# Fitting a minibinder to very short patch repair endonuclease

How does a small protein hold on to a surface that is partly oily and partly polar? Our site, on very short patch repair endonuclease from Gammaproteobacteria, poses that problem. A helix bearing leucines, isoleucines and threonines lies beside loops and a strand with exposed backbone. Covering hydrocarbon releases water, but covering a polar group is costly unless it finds a partner.

The target sequence: MDKESARSRNMKAIKNRDTKPEMQIRRALHAHGFRYRLSPPTIPGKPDLWLPAYHAAIFINGCFWHAHGCSLFRFPINNSEFWVPKLTGNATRDLQTYRTLYIKKIRTLVIWECALKGKHGISDILITTLIATWLKADQSCGFITCDGLTSGDTPDLKGMIGIIHTENQTNYLKS

The starting binder, with 76 residues and four helices: DDDDDDVSPEIEELLDGFYYALGGHPSPNSFFADIFRRIAVSKLSSRERHQLRILDSAAKVVLGRSFRRLLRRLIE

Here is the predicted structure of the unmutated complex.
Amino acid sequence: MDKESARSRNMKAIKNRDTKPEMQIRRALHAHGFRYRLSPPTIPGKPDLWLPAYHAAIFINGCFWHAHGCSLFRFPINNSEFWVPKLTGNATRDLQTYRTLYIKKIRTLVIWECALKGKHGISDILITTLIATWLKADQSCGFITCDGLTSGDTPDLKGMIGIIHTENQTNYLKS
Amino acid sequence: DDDDDDVSPEIEELLDGFYYALGGHPSPNSFFADIFRRIAVSKLSSRERHQLRILDSAAKVVLGRSFRRLLRRLIE
């Protein structure tokens, strides 16, 4: 009883300090002079950050919930008939969101969780440099993974979203 | 091979240009120059090579193919 309460309290404290990648990115941007706003009501998809001076929205996406096709993600083996549609549905919704933003001429940067956490996470200084580089460029879309920054002109850029199709369209992950 | 070591100062100047393109302040934005200096004068660990490949991804967005070719030669 007290043991469970203490463990729950400790897990909550650790989670609040270590599991806020949004705050990590916000601190880095603020320290380097970038001004941002939290999701104004008119921005589709409720991005984590909005930077009006750059007409840019930033999404910080969890690799599991958005089915990121990185080396750290695997579809759950058990109950795949439940999980595969659920996770690929999230990725499909993401693409629809980024296309809507593109039509509204809103630049979109996706930062995948794997870029921020784990053994191969990018350092805070380097992640800030990647974001600053993309913000000051002219391209409409981009994403950051543990492998760095990729930028492009449309939301159809491979890597902007997770896995949509596991049966016929996953060859880019295995090849 | 010995001639590739002599290009380190020129690579540093390219890094200064890249740093300038990113905002040009003497604050944390100068770490690009520090990273490239480290690759030019020291043995690279596997982790350091990974960090430099990440930096190359930013260079692709901002700088032309010649800069990336020079960076790739340094990290092999």
């Amino acid at each position: 009883m007290d043991k469970e309460s203490a463990r729950s309290r400790n897990m909550k404290a650790i989670k609040n300090r270590d599991t806020k990648p949004e705050m990590q990115i916000r601190r880095a941007l603020h320290a380097h002079g970038f001004r941002y706003r939290l999701s104004p009501p008119t921005i589709p998809g409720k991005p984590d950050l909005w930077l009006p001076a750059y007409h840019a929205a930033i999404f910080i996406n969890g690799c599991f919930w958005h089915a990121h096709g990185c080396s750290l993600f695997r579809f759950p083996i058990n109950n795949s008939e439940f999980w595969v549609p659920k996770l690929t549905g999230n990725a499909t919704r993401d693409l629809q969101t980024y296309r809507t933003l593109y039509i509204k001429k809103i630049r979109t940067l996706v930062i995948w969780e794997c870029a921020l956490k784990g053994k191969h996470g990018i350092s805070d200084i380097l992640i800030t440099t990647l974001i600053a580089t993309w913000l000051k460029a002219d391209q409409s879309c981009g994403f950051i993974t543990c492998d760095g920054l990729t930028s492009g002109d449309t939301p159809d850029l491979k890597g902007m979203i997770g896995i949509i199709h596991t049966e016929n369209q996953t060859n880019y992950l295995k090849s | 091979d010995d001639d590739d070591d002599d290009v380190s100062p020129e690579i540093e100047e390219l890094l200064d240009g890249f740093y300038y393109a990113l905002g040009g302040h003497p604050s944390p934005n100068s770490f690009f120059a520090d990273i490239f200096r480290r690759i030019a004068v020291s043995k690279l660990s596997s982790r350091e090579r990974h960090q430099l490949r990440i930096l190359d991804s930013a260079a692709k967005v901002v700088l032309g193919r010649s800069f990336r070719r020079l960076l790739r030669r340094l990290i092999e």

All structures and binding effects here are computed, not measured, and may be mistaken. Every swap is made in the binder, and each variant is built on, and compared with, the best design so far.

## 1. Positions 47 and 61

What happens if we change arginine 47 to glutamine and valine 61 to asparagine, both in helix 3? The pair is predicted to destabilize the complex. Arg47 has no lasting contact, while Val61 rests against target Thr133 and Leu149. The variant cannot be placed reliably, perhaps because a polar amide suits that hydrocarbon patch poorly.

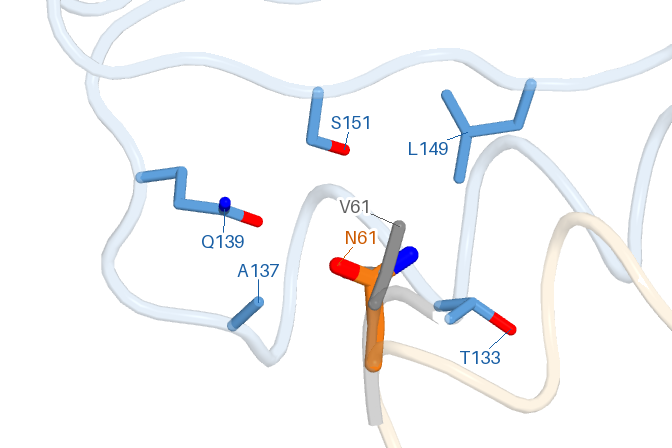
Valine 61 to asparagine near target Thr133 and Leu149, with the old side chain gray, the new one orange and target residues blue. In every panel, a dashed line is a polar contact in that particular model; the text counts only contacts that most of the models share.

## 2. Positions 47 and 58

How about arginine 47 to glutamate with alanine 58 to glutamine, again in helix 3? This scores below the starting design, and its position on the target is uncertain. Ala58 sits against target Thr133, where glutamine may lack room, although the charge reversal at 47 could also matter.

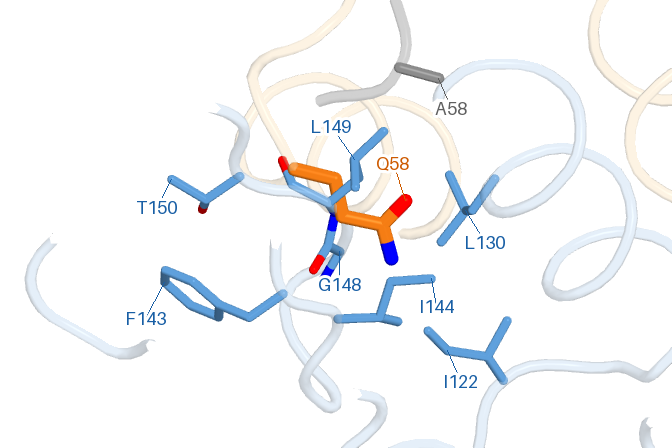
Alanine 58 to glutamine, overlaid on the earlier pose, near target Leu130 and Leu149.

## 3. Positions 28 and 50

What follows from proline 28 to glycine, in a loop, and histidine 50 to glutamine, in helix 3? The calculation sees little difference. Neither residue at 28 engages the target. His50 hydrogen-bonds to the backbone of target Cys146 and Gln50 does not, so that bond appears dispensable. We keep the starting design.

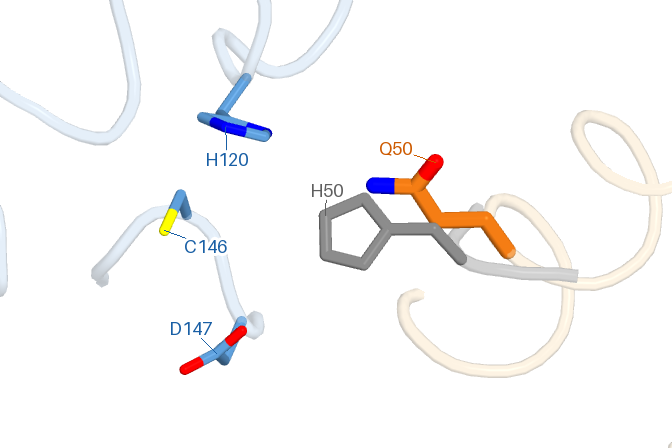
Histidine 50 to glutamine beside target His120, Cys146 and Asp147.

## 4. Positions 22 and 28

Suppose we change leucine 22 to methionine, in helix 1, and proline 28 to threonine? Predicted stability hardly moves, and neither swap is kept. Leu22 touches target Thr133, and its backbone hydrogen-bonds to target Lys136. Neither new residue holds a contact, so the contacts leave this tolerance unexplained.

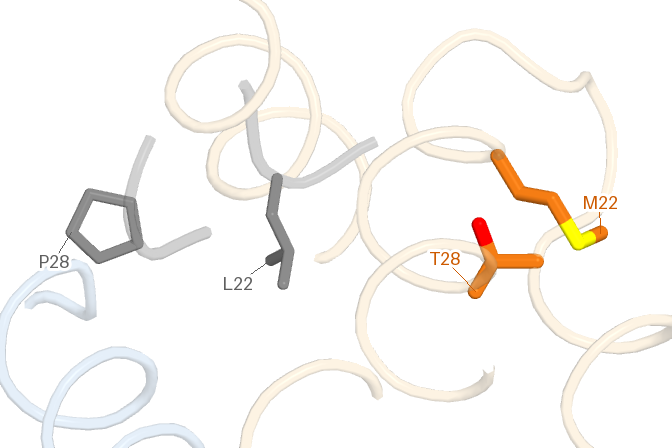
Leucine 22 to methionine and proline 28 to threonine, with the old binder overlaid on the new pose and no target residue in range.

## 5. Positions 21 and 57

Where do alanine 21 to glycine, in helix 1, and serine 57 to aspartate, in helix 3, leave us? The calculation disfavors them and finds no dependable arrangement. Ser57 lies against target Gly148 and Leu149, hydrogen-bonding to the latter's backbone. A carboxylate may be costly to bury there. Ala21 makes no stable contact, but glycine could loosen its helix.

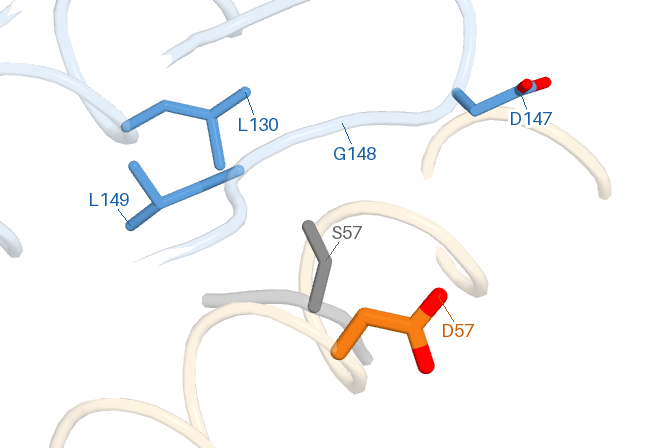
Serine 57 to aspartate near target Asp147, Gly148 and Leu149.

## 6. Positions 22 and 58

What would you expect from leucine 22 to asparagine with alanine 58 to glycine? The variant scores below the starting design and has no convincing fit. Both original side chains cover target Thr133. The swaps remove hydrocarbon and introduce poorer helix formers, either of which might explain the loss.

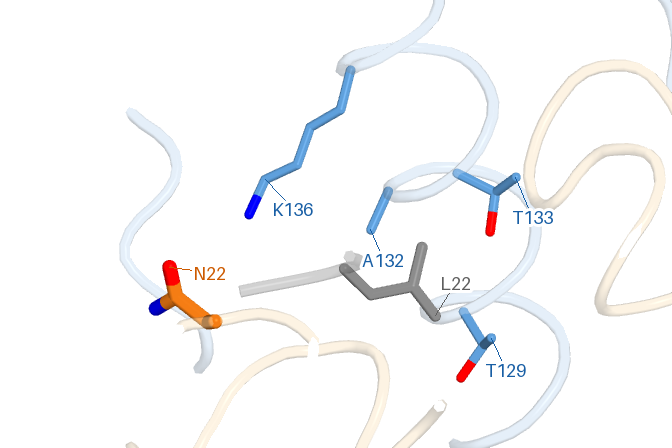
Leucine 22 to asparagine, overlaid on the earlier pose, near target Ala132, Thr133 and Lys136.

## 7. Positions 57 and 75

What comes of serine 57 to threonine and, in helix 4, isoleucine 75 to valine? Together they are predicted to stabilize the complex, giving a new best design so far. Threonine retains a hydroxyl, the fit against target Gly148 and Leu149, and the hydrogen bond to the Leu149 backbone. Position 75 stays off the interface, so no new contact accounts for the gain.

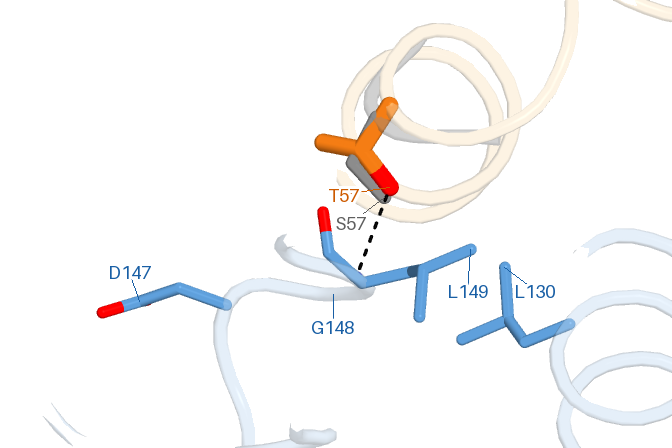
Serine 57 to threonine beside target Leu130, Gly148 and Leu149.

## 8. Positions 51 and 58

How does helix 3 take glutamine 51 to histidine and alanine 58 to glutamate? The calculation strongly disfavors the pair, and the binding geometry becomes doubtful. Gln51 leans on target Leu126, and Ala58 on target Thr133. A rigid ring may fit the first spot badly, while glutamate brings bulk and charge to the second.

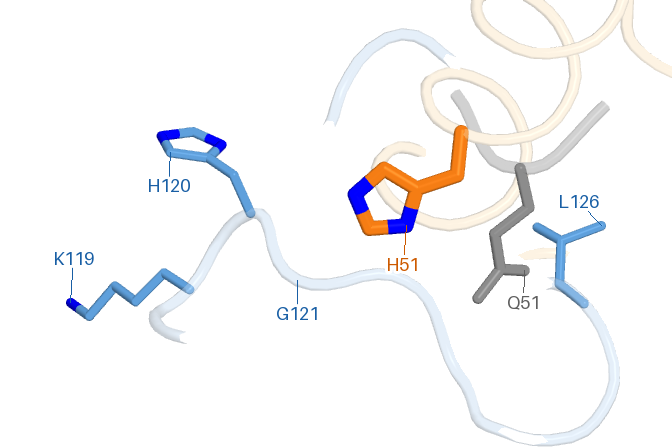
Glutamine 51 to histidine, overlaid on the earlier pose, near target Gly121 and Leu126.

## 9. Positions 19 and 50

And tyrosine 19 to leucine, in helix 1, with histidine 50 to glutamine? This scores above the best design so far, and both swaps carry forward. Tyr19 touches target His32, Phe34 and Ala132 and hydrogen-bonds to the His32 backbone. Leu19 instead meets target Thr128 and Thr129, whose methyl groups may suit it.

His50 by now only grazes target Cys146, and Gln50 grazes both it and Asp147. Binder Arg47 gains a hydrogen bond to the backbone of target Gly121. Since Gln50 made little difference in variant 3, leucine is the likelier contributor, though it is not tested alone.

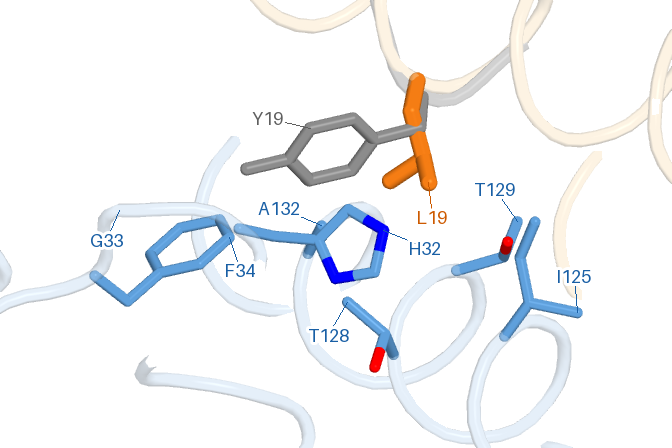
Tyrosine 19 to leucine among target His32, Phe34, Thr128, Thr129 and Ala132.

## 10. Positions 33 and 57

What if we change alanine 33 to arginine, in helix 2, and threonine 57 to serine? The result scores about level and is not adopted. Position 33 stays clear of the target, while binder Asp4 comes near the like-charged target Asp124. Serine preserves threonine's contacts with target Gly148 and Leu149, hydrogen bond included, suggesting that their shared hydroxyl matters more than the extra methyl.

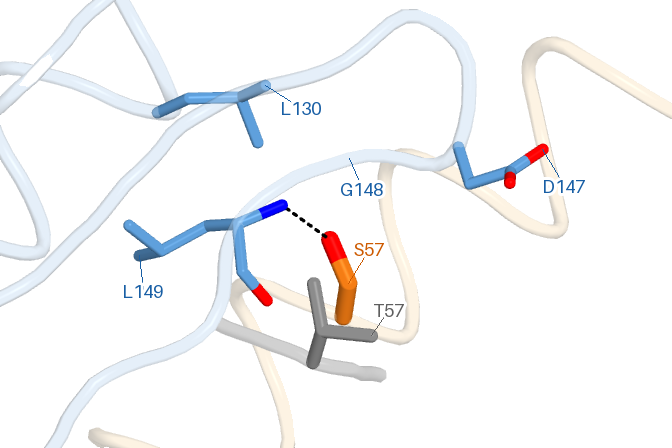
Threonine 57 to serine near target Gly148 and Leu149.

## 11. Positions 50 and 58

How do glutamine 50 to phenylalanine and alanine 58 to isoleucine fare? They are predicted to destabilize the complex greatly, leaving no trustworthy placement. Gln50 only skims target Cys146 and Asp147, whereas Ala58 presses on target Thr133. Every replacement at 58 has accompanied a loss, though always with a second swap. Alanine may offer the needed combination of small size and helix preference.

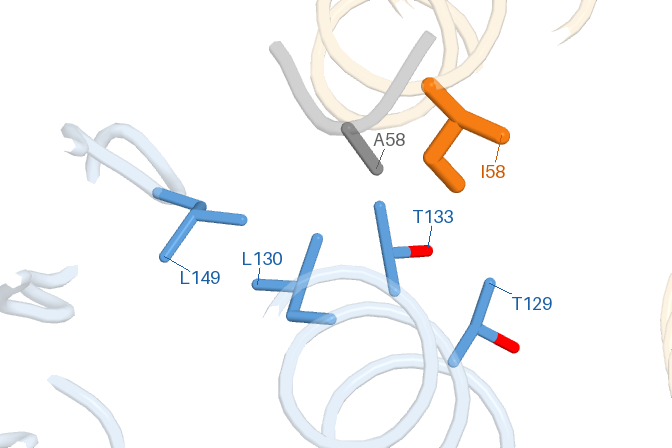
Alanine 58 to isoleucine, overlaid on the earlier pose, near target Leu130, Thr133 and Leu149.

## 12. Positions 15 and 55

What about leucine 15 to valine, in helix 1, and leucine 55 to asparagine, in helix 3? The variant falls far below the best design so far in the calculation, with its docking unresolved. Leu15 covers target Ile125 and Leu126, and Leu55 brushes target Leu126 and Thr129. Shortening one and making the other polar probably leaves this oily patch poorly covered.

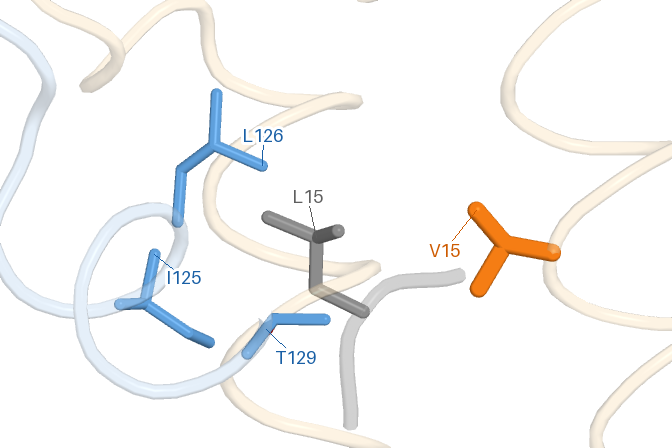
Leucine 15 to valine, overlaid on the earlier pose, near target Ile125, Leu126 and Thr129.

## 13. Positions 52 and 62

What do leucine 52 to isoleucine and valine 62 to lysine do in helix 3? The calculation favors them, and both are kept. Val62 rests on target Thr133, while the longer Lys62 hydrogen-bonds to the backbone of target Lys136. Position 52 has no regular contact either way, and binder Leu19 loses touch with target Thr128. The new bond plausibly helps, but the swaps are not separated.

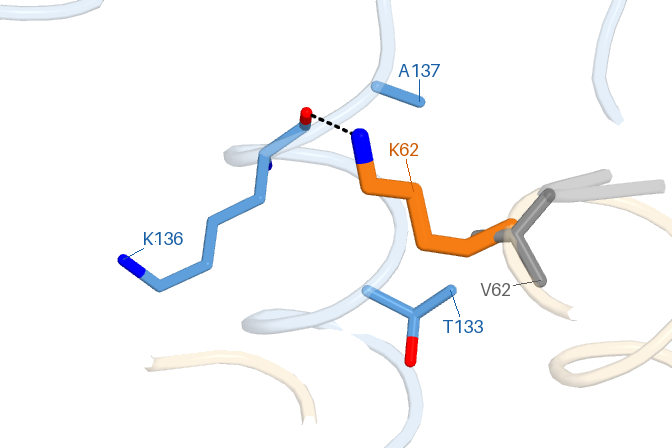
Valine 62 to lysine beside target Thr133, Lys136 and Ala137.

## 14. Positions 44 and 63

What happens in the loops with leucine 44 to proline and leucine 63 to phenylalanine? The pair is predicted to stabilize the complex and joins the best design so far. Neither position maintains a target contact before or after, so the interface offers no explanation. Proline might stiffen the approach to helix 3, but that is conjecture.

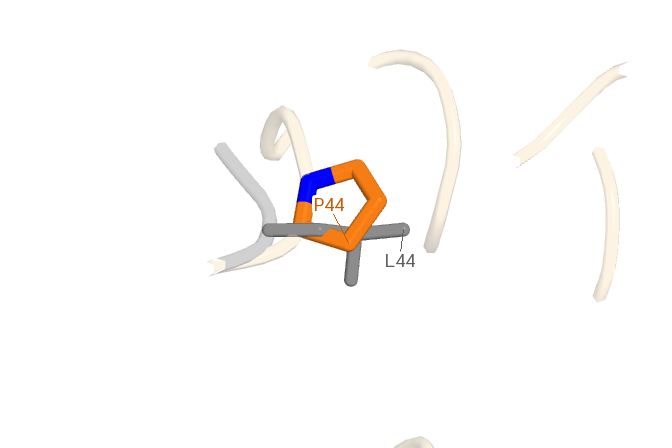
Leucine 44 to proline, with no target residue near enough to draw.

## 15. Positions 31 and 51

How does the binder respond to phenylalanine 31 to arginine, in helix 2, and glutamine 51 to glutamate? It scores far below the best design so far and shifts on the target. Glu51 still touches target Leu126, as Gln51 does, but puts a charge against hydrocarbon. Neither residue at 31 engages the target, though losing the aromatic ring could disturb the binder's fold.

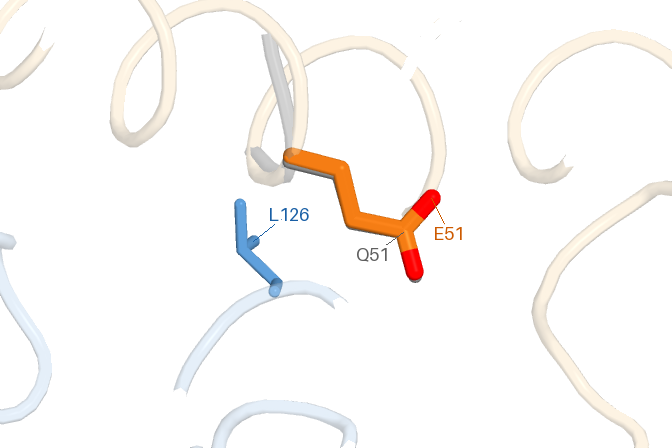
Glutamine 51 to glutamate next to target Leu126.

## 16. Positions 2 and 16

What of aspartate 2 to glutamate, in the opening tail, and aspartate 16 to alanine, in helix 1? The calculation is essentially indifferent, and we keep neither. Position 2 remains uninvolved, and alanine gives up only the faint contact of Asp16 with target Ile125, which probably contributes little.

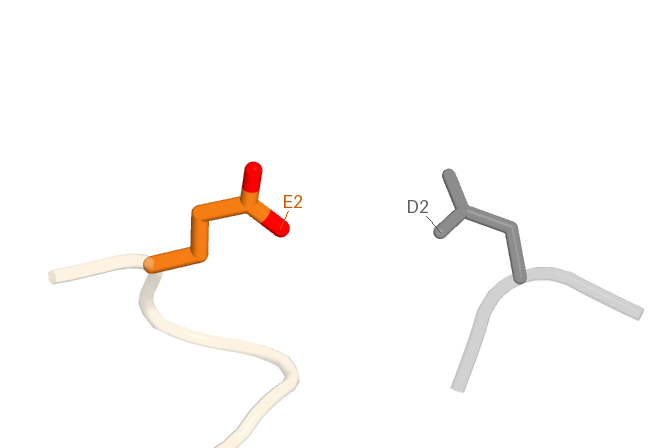
Aspartate 2 to glutamate, with the old binder overlaid on the new pose and no target residue close by.

## 17. Positions 30 and 70

Where do we land with serine 30 to arginine, in helix 2, and leucine 70 to histidine, in helix 4? The variant scores about the same and is set aside. Neither position holds on to the target in either design, which may be why such different chemistry is tolerated.

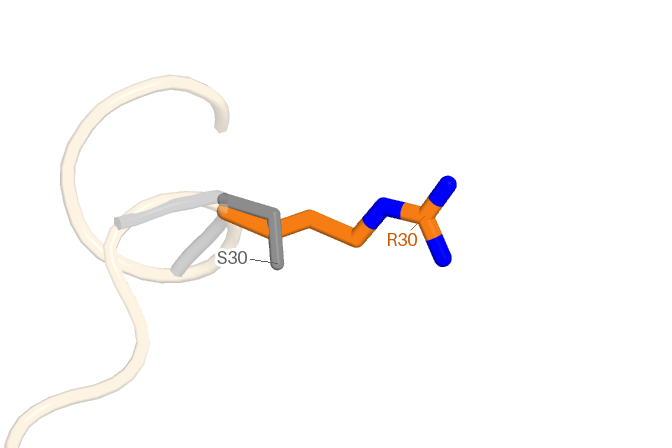
Serine 30 to arginine, with the old binder overlaid on the new pose and no target residue within reach.

## What does this target want?

The overall best is variant 14, which accumulates Leu19, Pro44, Gln50, Ile52, Thr57, Lys62, Phe63 and Val75. It scores far above the start, and its interface is predicted with confidence.

Its sequence: DDDDDDVSPEIEELLDGFLYALGGHPSPNSFFADIFRRIAVSKPSSRERQQIRILDTAAKVKFGRSFRRLLRRLVE

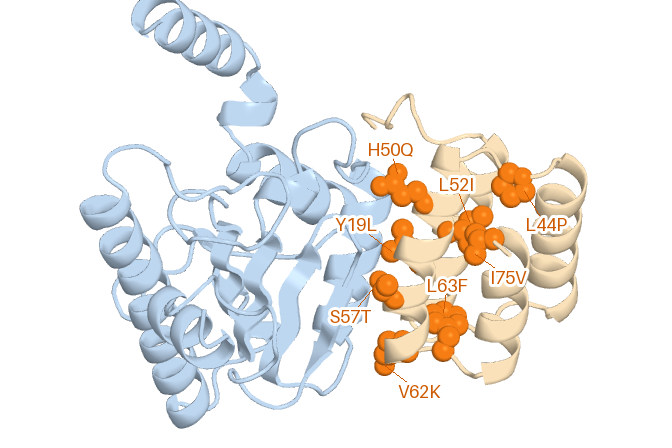
The final complex, with the target pale blue, the binder pale orange and side chains that differ from the start as orange spheres.

The predictions favor a hydrophobic face built mainly from binder helices 1 and 3. Binder Val7, Leu15 and Leu55 cover target Ile125 and Leu126, while binder Phe18 and Leu19 cover target Thr129. Binder Ile54, never varied, spans target Ile122, Leu126, Leu130 and Gly148. Binder Leu22, Ala58 and Val61 gather around target Thr133, with alanine the apparent preference at 58.

Around that face, the favored polar groups reach the target's backbone. Serine or threonine at binder position 57 bonds to target Leu149, binder Arg47 to target Gly121, and binder Lys62 to target Lys136. Neutral glutamine appears to suit binder position 51, against target Leu126.

Because swaps come in pairs, the cautions are inferences. The predictions argue against acidic side chains at binder positions 51, 57 and 58, histidine at 51, added bulk or glycine at 58, and smaller or polar replacements for the hydrophobic residues at 15, 55 and 61.